The binder covers a patch of helix, strand and loop on a MarR family transcriptional regulator, where nonpolar side chains lie among polar and charged ones.

Target sequence: MSLSLREVSQLLCQLKVLDQKITKVFEEQVGLSLTRYELLMILKERQPCLQTEIQEHLKIDSGAVTRHLKILEEKQYVTRQRNPENNREVLVHLTEKAQQELQQCTAKQQTVTEIIPSTFTKDDCRQLKELLTKLDQSITTKEV

The binder is a 112-residue nanobody, starting from: EVQLVESGGGLVQAGGSLRLSCVASGITISSDILAWYRQPPGNERDWVATIYKSIKAYADSVKGRFTVSRDNAKNTLYLQMNSLEPEDTATYYCWDNTKQIWGQGTLVTVSS

Predicted starting complex, target first:
Amino acid sequence: MSLSLREVSQLLCQLKVLDQKITKVFEEQVGLSLTRYELLMILKERQPCLQTEIQEHLKIDSGAVTRHLKILEEKQYVTRQRNPENNREVLVHLTEKAQQELQQCTAKQQTVTEIIPSTFTKDDCRQLKELLTKLDQSITTKEV
Amino acid sequence: EVQLVESGGGLVQAGGSLRLSCVASGITISSDILAWYRQPPGNERDWVATIYKSIKAYADSVKGRFTVSRDNAKNTLYLQMNSLEPEDTATYYCWDNTKQIWGQGTLVTVSS
Repeated sequence: MSLSLREVSQLLCQLKVLDQKITKVFEEQVGLSLTRYELLMILKERQPCLQTEIQEHLKIDSGAVTRHLKILEEKQYVTRQRNPENNREVLVHLTEKAQQELQQCTAKQQTVTEIIPSTFTKDDCRQLKELLTKLDQSITTKEV
Repeated sequence: EVQLVESGGGLVQAGGSLRLSCVASGITISSDILAWYRQPPGNERDWVATIYKSIKAYADSVKGRFTVSRDNAKNTLYLQMNSLEPEDTATYYCWDNTKQIWGQGTLVTVSS
């Protein structure tokens, strides 16, 4: 009926290895880490954003968001303005440089096939996404 | 009816000034992230300025010339535009980012 502990561990190891492989190829082809690309896309769709909104969308801790934003700011992809009356409120804008570079990335159809070859079809991606969502929801509803 | 209505656009000579207004109806904008965008003829909308609480931010092309402000009692967002250049010619839009609502736009034409 249920999976054994060994079967669970093997599945988790497979996911971990696959994640490392795909994200490495993604970064090589795109020129940005997966997390930083997703961060920039959130800004493109929703800017201006509070840093806390970015954290909520990415579902990573605040320290990680801060580190990513510092890297992006150094690359001149974002600007940050801190509320002097509330140090925790930081407003983030996408720069024109980042907007142009994102547009160039999305225009390169070859980049997508170098990351996930067409033999893994769009329907395969949809089915995988459904299974991942199902598992995630099962874990999320069991709070400690 | 929820809407944002811009006004104050028009024709002005280079070096001149205009003040745009954006009046909100059916919603309160006082705690919202608010922005001005502009769309030059034949181009995409470009971000101009943002106001959120005490934060004000400006695109590099307008820094020192434009000032964003709001009057919470009048439920109104403003854009003061000074030292206007022909490159500032565009339709200006008010954007309530928090509620995801665009205004209808007001045309600003700057002649040389």

All structures and outcomes here are computed predictions, and none has been measured. Numbering runs sequentially along each chain, without an antibody scheme. Each variant makes a swap in the incumbent, the best binder so far.

## Variant 1: Y52V

With Y52V, the binder is predicted to hold the target far less firmly. Y52, in CDR2, lies against target E89 and hydrogen-bonds to it. Valine has neither the ring nor the hydroxyl, which may contribute, but the variant yields no reliable bound structure to inspect.

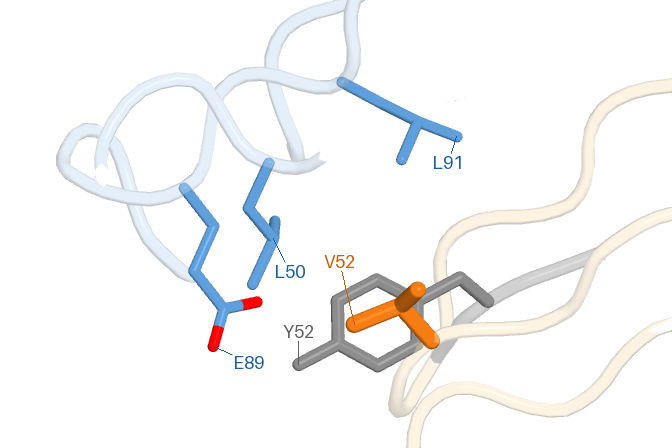
Y52V, with the old side chain in gray, the new in orange, and target L50, E89 and L91 in blue. Only one of the repeated predictions is pictured each time, with dashes for its possible hydrogen bonds; the text counts only contacts that most of the models share.

## Variant 2: I55L

I55L is expected to come out about level with the incumbent. In CDR2, I55 rests on target Q81, R82, N83 and L91. Leucine keeps only Q81 and L91, while binder W47 reaches target Q47 and binder S54 hydrogen-bonds to target E85. A similarly sized hydrophobic residue seems adequate, but the starting design stays.

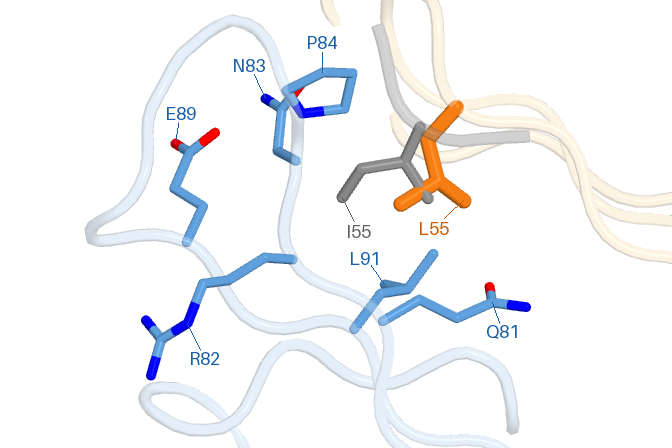
I55L beside target Q81, R82, N83 and L91.

## Variant 3: A57G

The swap is A57G, and the predicted effect is a looser hold. A57, in CDR2, only grazes target Q81 and H93, yet the glycine variant cannot be placed with confidence. Such light contacts explain little; added backbone flexibility may be the cost.

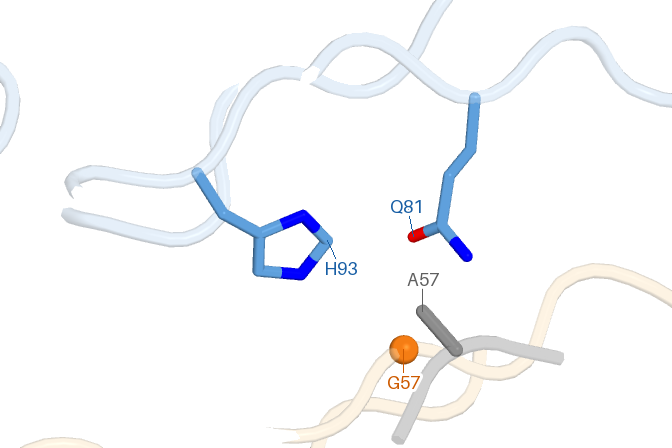
A57G with target Q81 and H93.

## Variant 4: K56I

What K56I produces is tighter predicted binding, and it is carried forward. K56, in CDR2, has no stable partner, and isoleucine merely brushes target Q81. Elsewhere, binder W47 gains packing against target Q47 and binder Q100 hydrogen-bonds to target R46, while binder I55 and N97 lose packing against target R82 and P48, respectively. The benefit may be indirect, with the branched side chain steadying the local backbone.

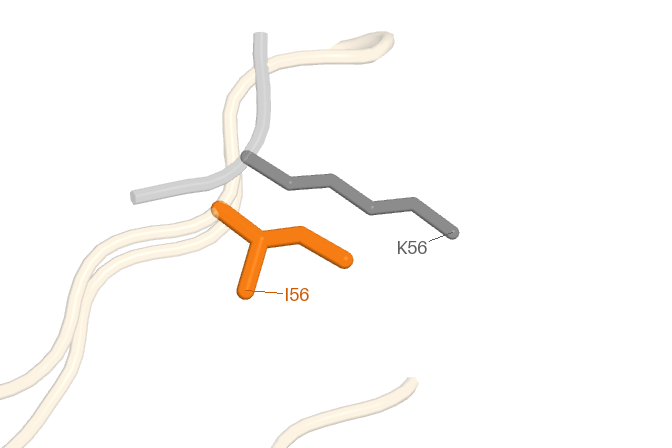
K56I, with no target residue near enough to draw.

## Variant 5: I33W

The binder bearing I33W is predicted to engage the target far less tightly than the incumbent does. In the incumbent, I33 of CDR1 nestles against target P48, L50 and L91. Tryptophan gives no trustworthy complex, probably because its double ring is too bulky for this nonpolar spot.

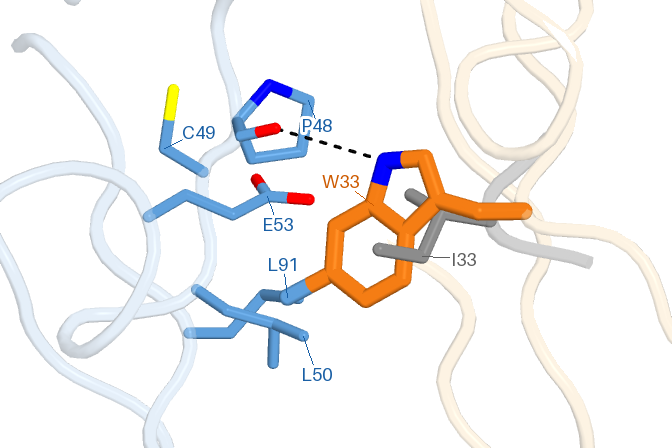
I33W near target P48, L50 and L91.

## Variant 6: I55R

I55R amounts to a large predicted setback. Isoleucine sits against target Q81, N83 and L91, whereas the arginine variant finds no dependable placement. A long, charged side chain is plausibly hard to accommodate beside the target's leucine.

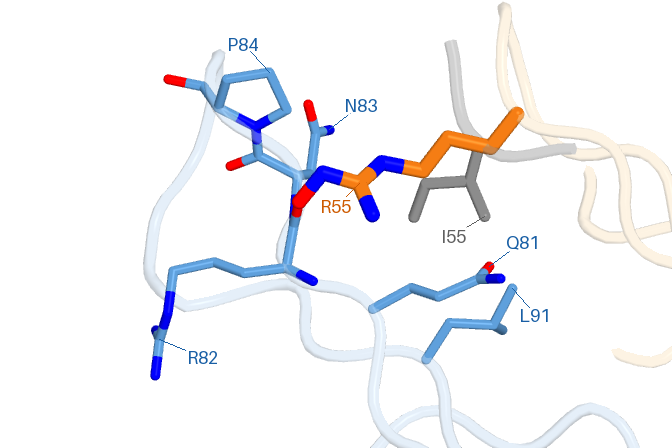
I55R among target Q81, N83 and L91.

## Variant 7: I55T

With I55T, the modelled binder holds the target less firmly. No convincing bound arrangement replaces isoleucine's packing on target Q81, N83 and L91. Threonine keeps the beta branch but is smaller and polar; since leucine is tolerated, hydrophobic bulk seems to matter more than that branch.

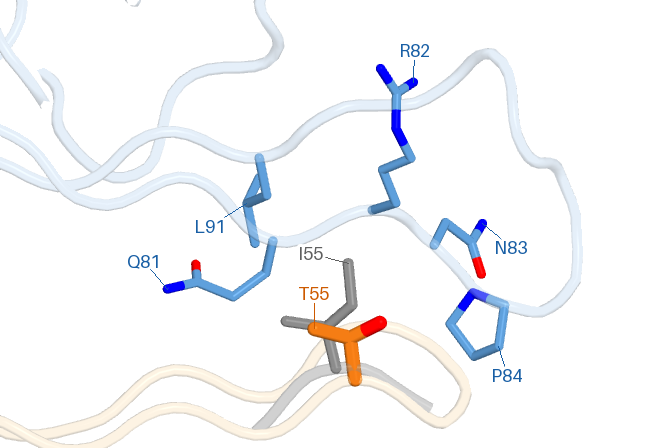
I55T facing target Q81, N83 and L91.

## Variant 8: Q100D

Q100D is expected to come out ahead of the incumbent, and it joins K56I. In CDR3, glutamine's hydrogen bond to target R46 becomes a salt bridge, and binder W95 settles against the same arginine. These gains apparently outweigh the loss of binder I33's packing on target P48, binder K53's salt bridge to target E89, and binder N97's hydrogen bond to the target R46 backbone.

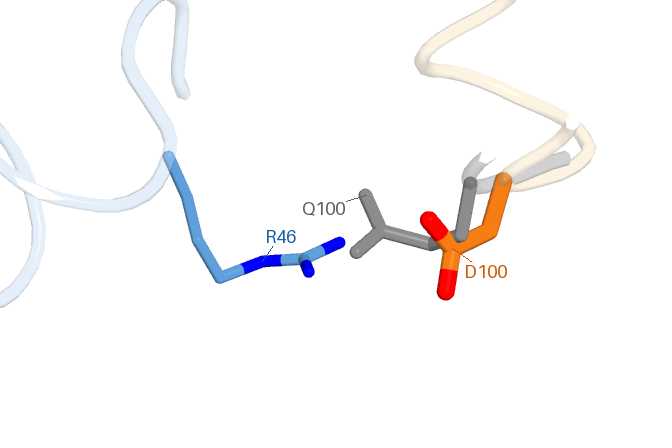
Q100D next to target R46.

## Variant 9: Y52L

The swap is Y52L, and the computed hold is looser. Tyrosine hydrogen-bonds to target E89 and leans on target L91, while leucine only skims these and N83. Binder I55 also leaves target L91, so poorer coverage of that residue may contribute, despite new contact between binder K53 and target E85.

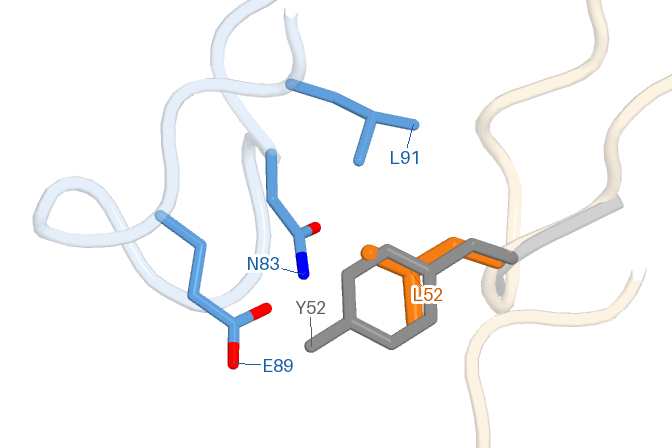
Y52L with target N83, E89 and L91.

## Variant 10: N97K

What N97K produces is tighter modelled binding, making K56I+N97K+Q100D the incumbent. N97, in CDR3, hydrogen-bonds to the backbone of target P48. Lysine keeps that bond, adds one to the target R46 backbone, and forms a salt bridge with target E53. Its reach and charge seem to more than repay the cost of sitting near the positive R46.

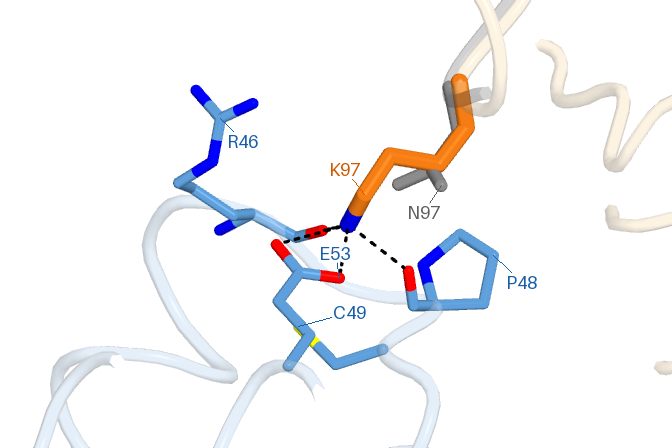
N97K amid target R46, P48, C49 and E53.

## Variant 11: Y52F

The binder bearing Y52F is predicted to engage the target about as tightly as the incumbent, which stays. Phenylalanine loses the hydrogen bond to target E89 but still lies against E89 and L91, and binder K53 regains its salt bridge to E89. The hydroxyl looks dispensable when the ring remains.

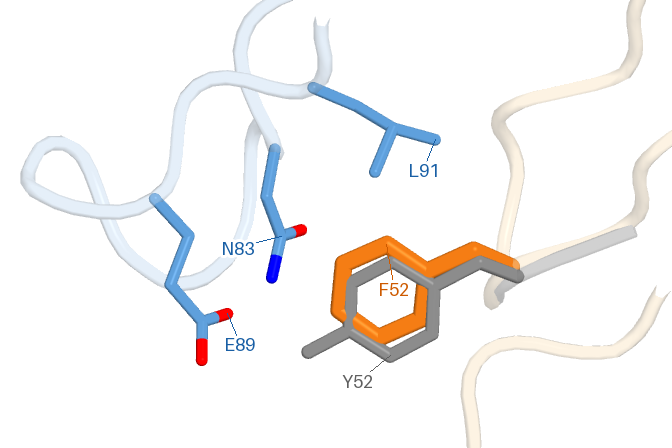
Y52F beside target N83, E89 and L91.

## Variant 12: K53L

K53L amounts to a neutral change in the prediction and is not kept. This CDR2 lysine makes only glancing contact with target N83, E85 and E89, and leucine does likewise with N83 and E85. Binder Y52 stops packing against target E89. The lysine's charge appears to add little in this incumbent.

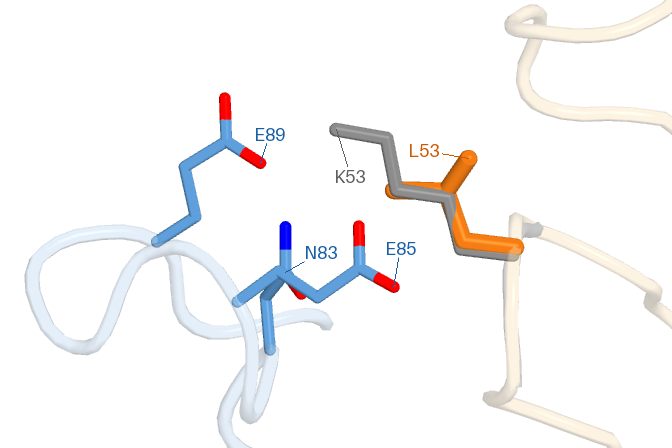
K53L near target N83, E85 and E89.

## Variant 13: T50P

With T50P, the binder is computed to hold the target far less firmly. T50, in CDR2, touches target P48 and H93 and hydrogen-bonds to the histidine. Proline contacts target P48 and L91, giving up H93. It also lacks a backbone NH, so it may disturb the binder's strand as well.

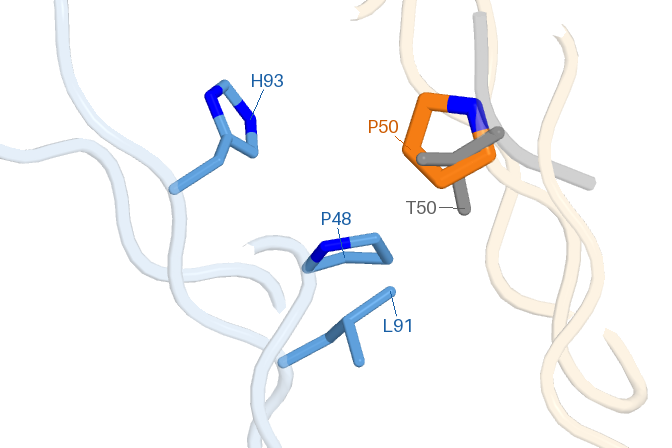
T50P with target P48, L91 and H93.

## Variant 14: I33L

I33L is expected to finish about level with the incumbent, so isoleucine stays. Leucine keeps target L91 and trades L50 for P48. Among other shifts, binder A35 meets target P48 and binder Y52 leaves target L91. Set against the tryptophan result, this suggests that size matters more here than exact shape.

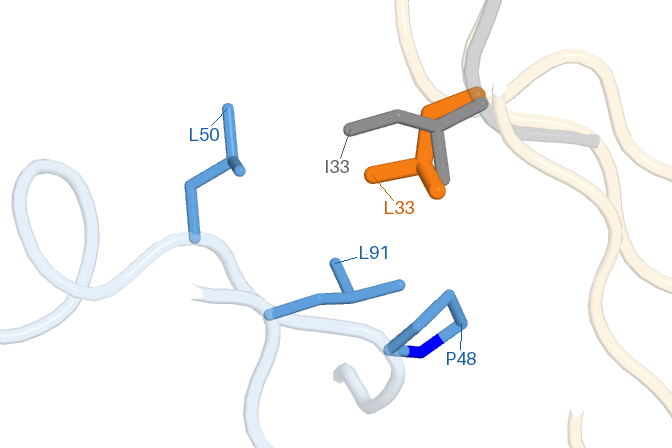
I33L among target P48, L50 and L91.

## Variant 15: Y52T

The swap is Y52T, and the predicted hold is roughly unchanged, leaving the incumbent in place. Threonine gives up tyrosine's contacts with target E89 and scarcely reaches L91, while binder S54 gains target P84. The contacts do not explain why threonine is tolerated when similarly shaped valine fares so badly, though valine is tried in a different incumbent.

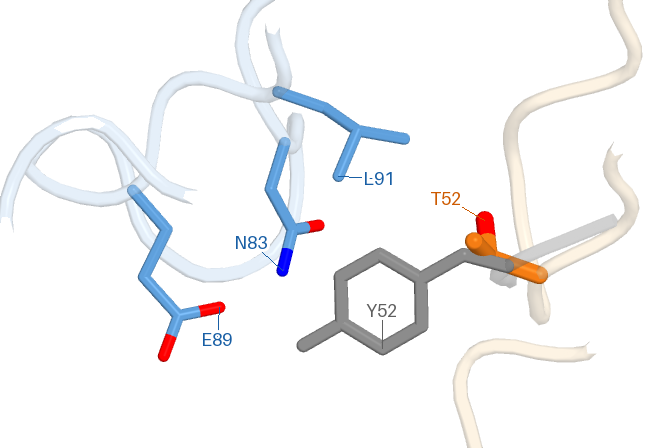
Y52T facing target N83, E89 and L91.

## Variant 16: T50M

What T50M produces is weaker predicted binding. Like proline, methionine lies on target P48 and L91 and forfeits threonine's packing and hydrogen bond with H93. Binder A57 also loses target H93, and binder I33 loses target L91. Gains elsewhere, including a salt bridge from binder K53 to target E89, seemingly fall short. Both swaps at this position point to the value of engaging the histidine.

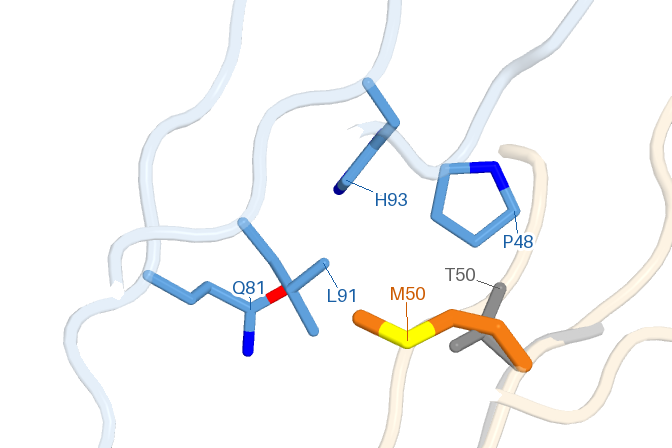
T50M beside target P48, Q81, L91 and H93.

## Variant 17: Y52N

The binder bearing Y52N is predicted to engage the target less tightly than the incumbent does. Asparagine retains packing on target L91 but loses E89, while binder K53 meets target E85. Losing E89 cannot be the whole reason, because threonine loses it without evident cost.

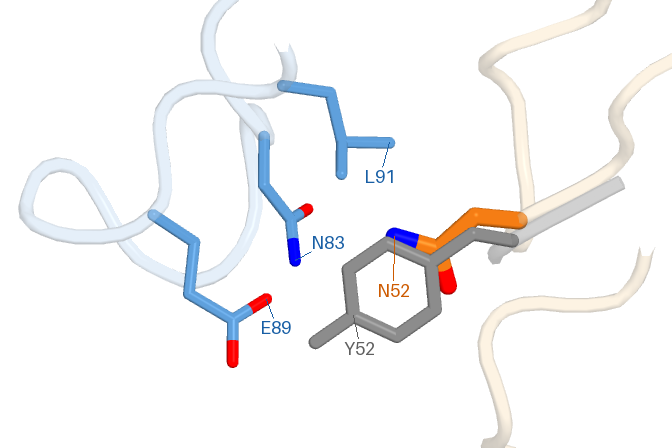
Y52N near target N83, E89 and L91.

## What the target wants

The best design overall is K56I+N97K+Q100D, predicted to bind far better than the start.

Its sequence: EVQLVESGGGLVQAGGSLRLSCVASGITISSDILAWYRQPPGNERDWVATIYKSIIAYADSVKGRFTVSRDNAKNTLYLQMNSLEPEDTATYYCWDKTKDIWGQGTLVTVSS

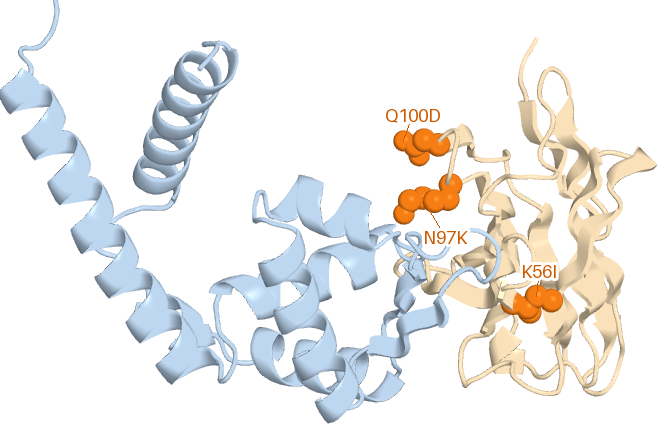
The whole final complex, with the target pale blue, the binder pale orange, and the side chains of K56I+N97K+Q100D as orange spheres.

The predictions favor complementary charges in CDR3: aspartate at 100 for target R46, with binder W95 against the same arginine, and lysine at 97 to reach target E53 and the nearby backbone. In the framework, binder Y37 hydrogen-bonds to the target Q47 backbone, binder E44 pairs with target K44, and binder W47 covers target Q47 and H93.

Around target L91, they favor medium-sized aliphatic residues, isoleucine or leucine, at binder positions 33 and 55. Facing target H93, threonine at 50 and alanine at 57 beat the alternatives tried. Isoleucine at binder 56 helps despite little contact, and 53 accepts lysine or leucine. Binder position 52 follows no simple rule, with tyrosine, phenylalanine and threonine faring alike.

The predictions disfavor tryptophan at binder 33, proline or methionine at 50, valine, leucine or asparagine at 52, arginine or threonine at 55, and glycine at 57.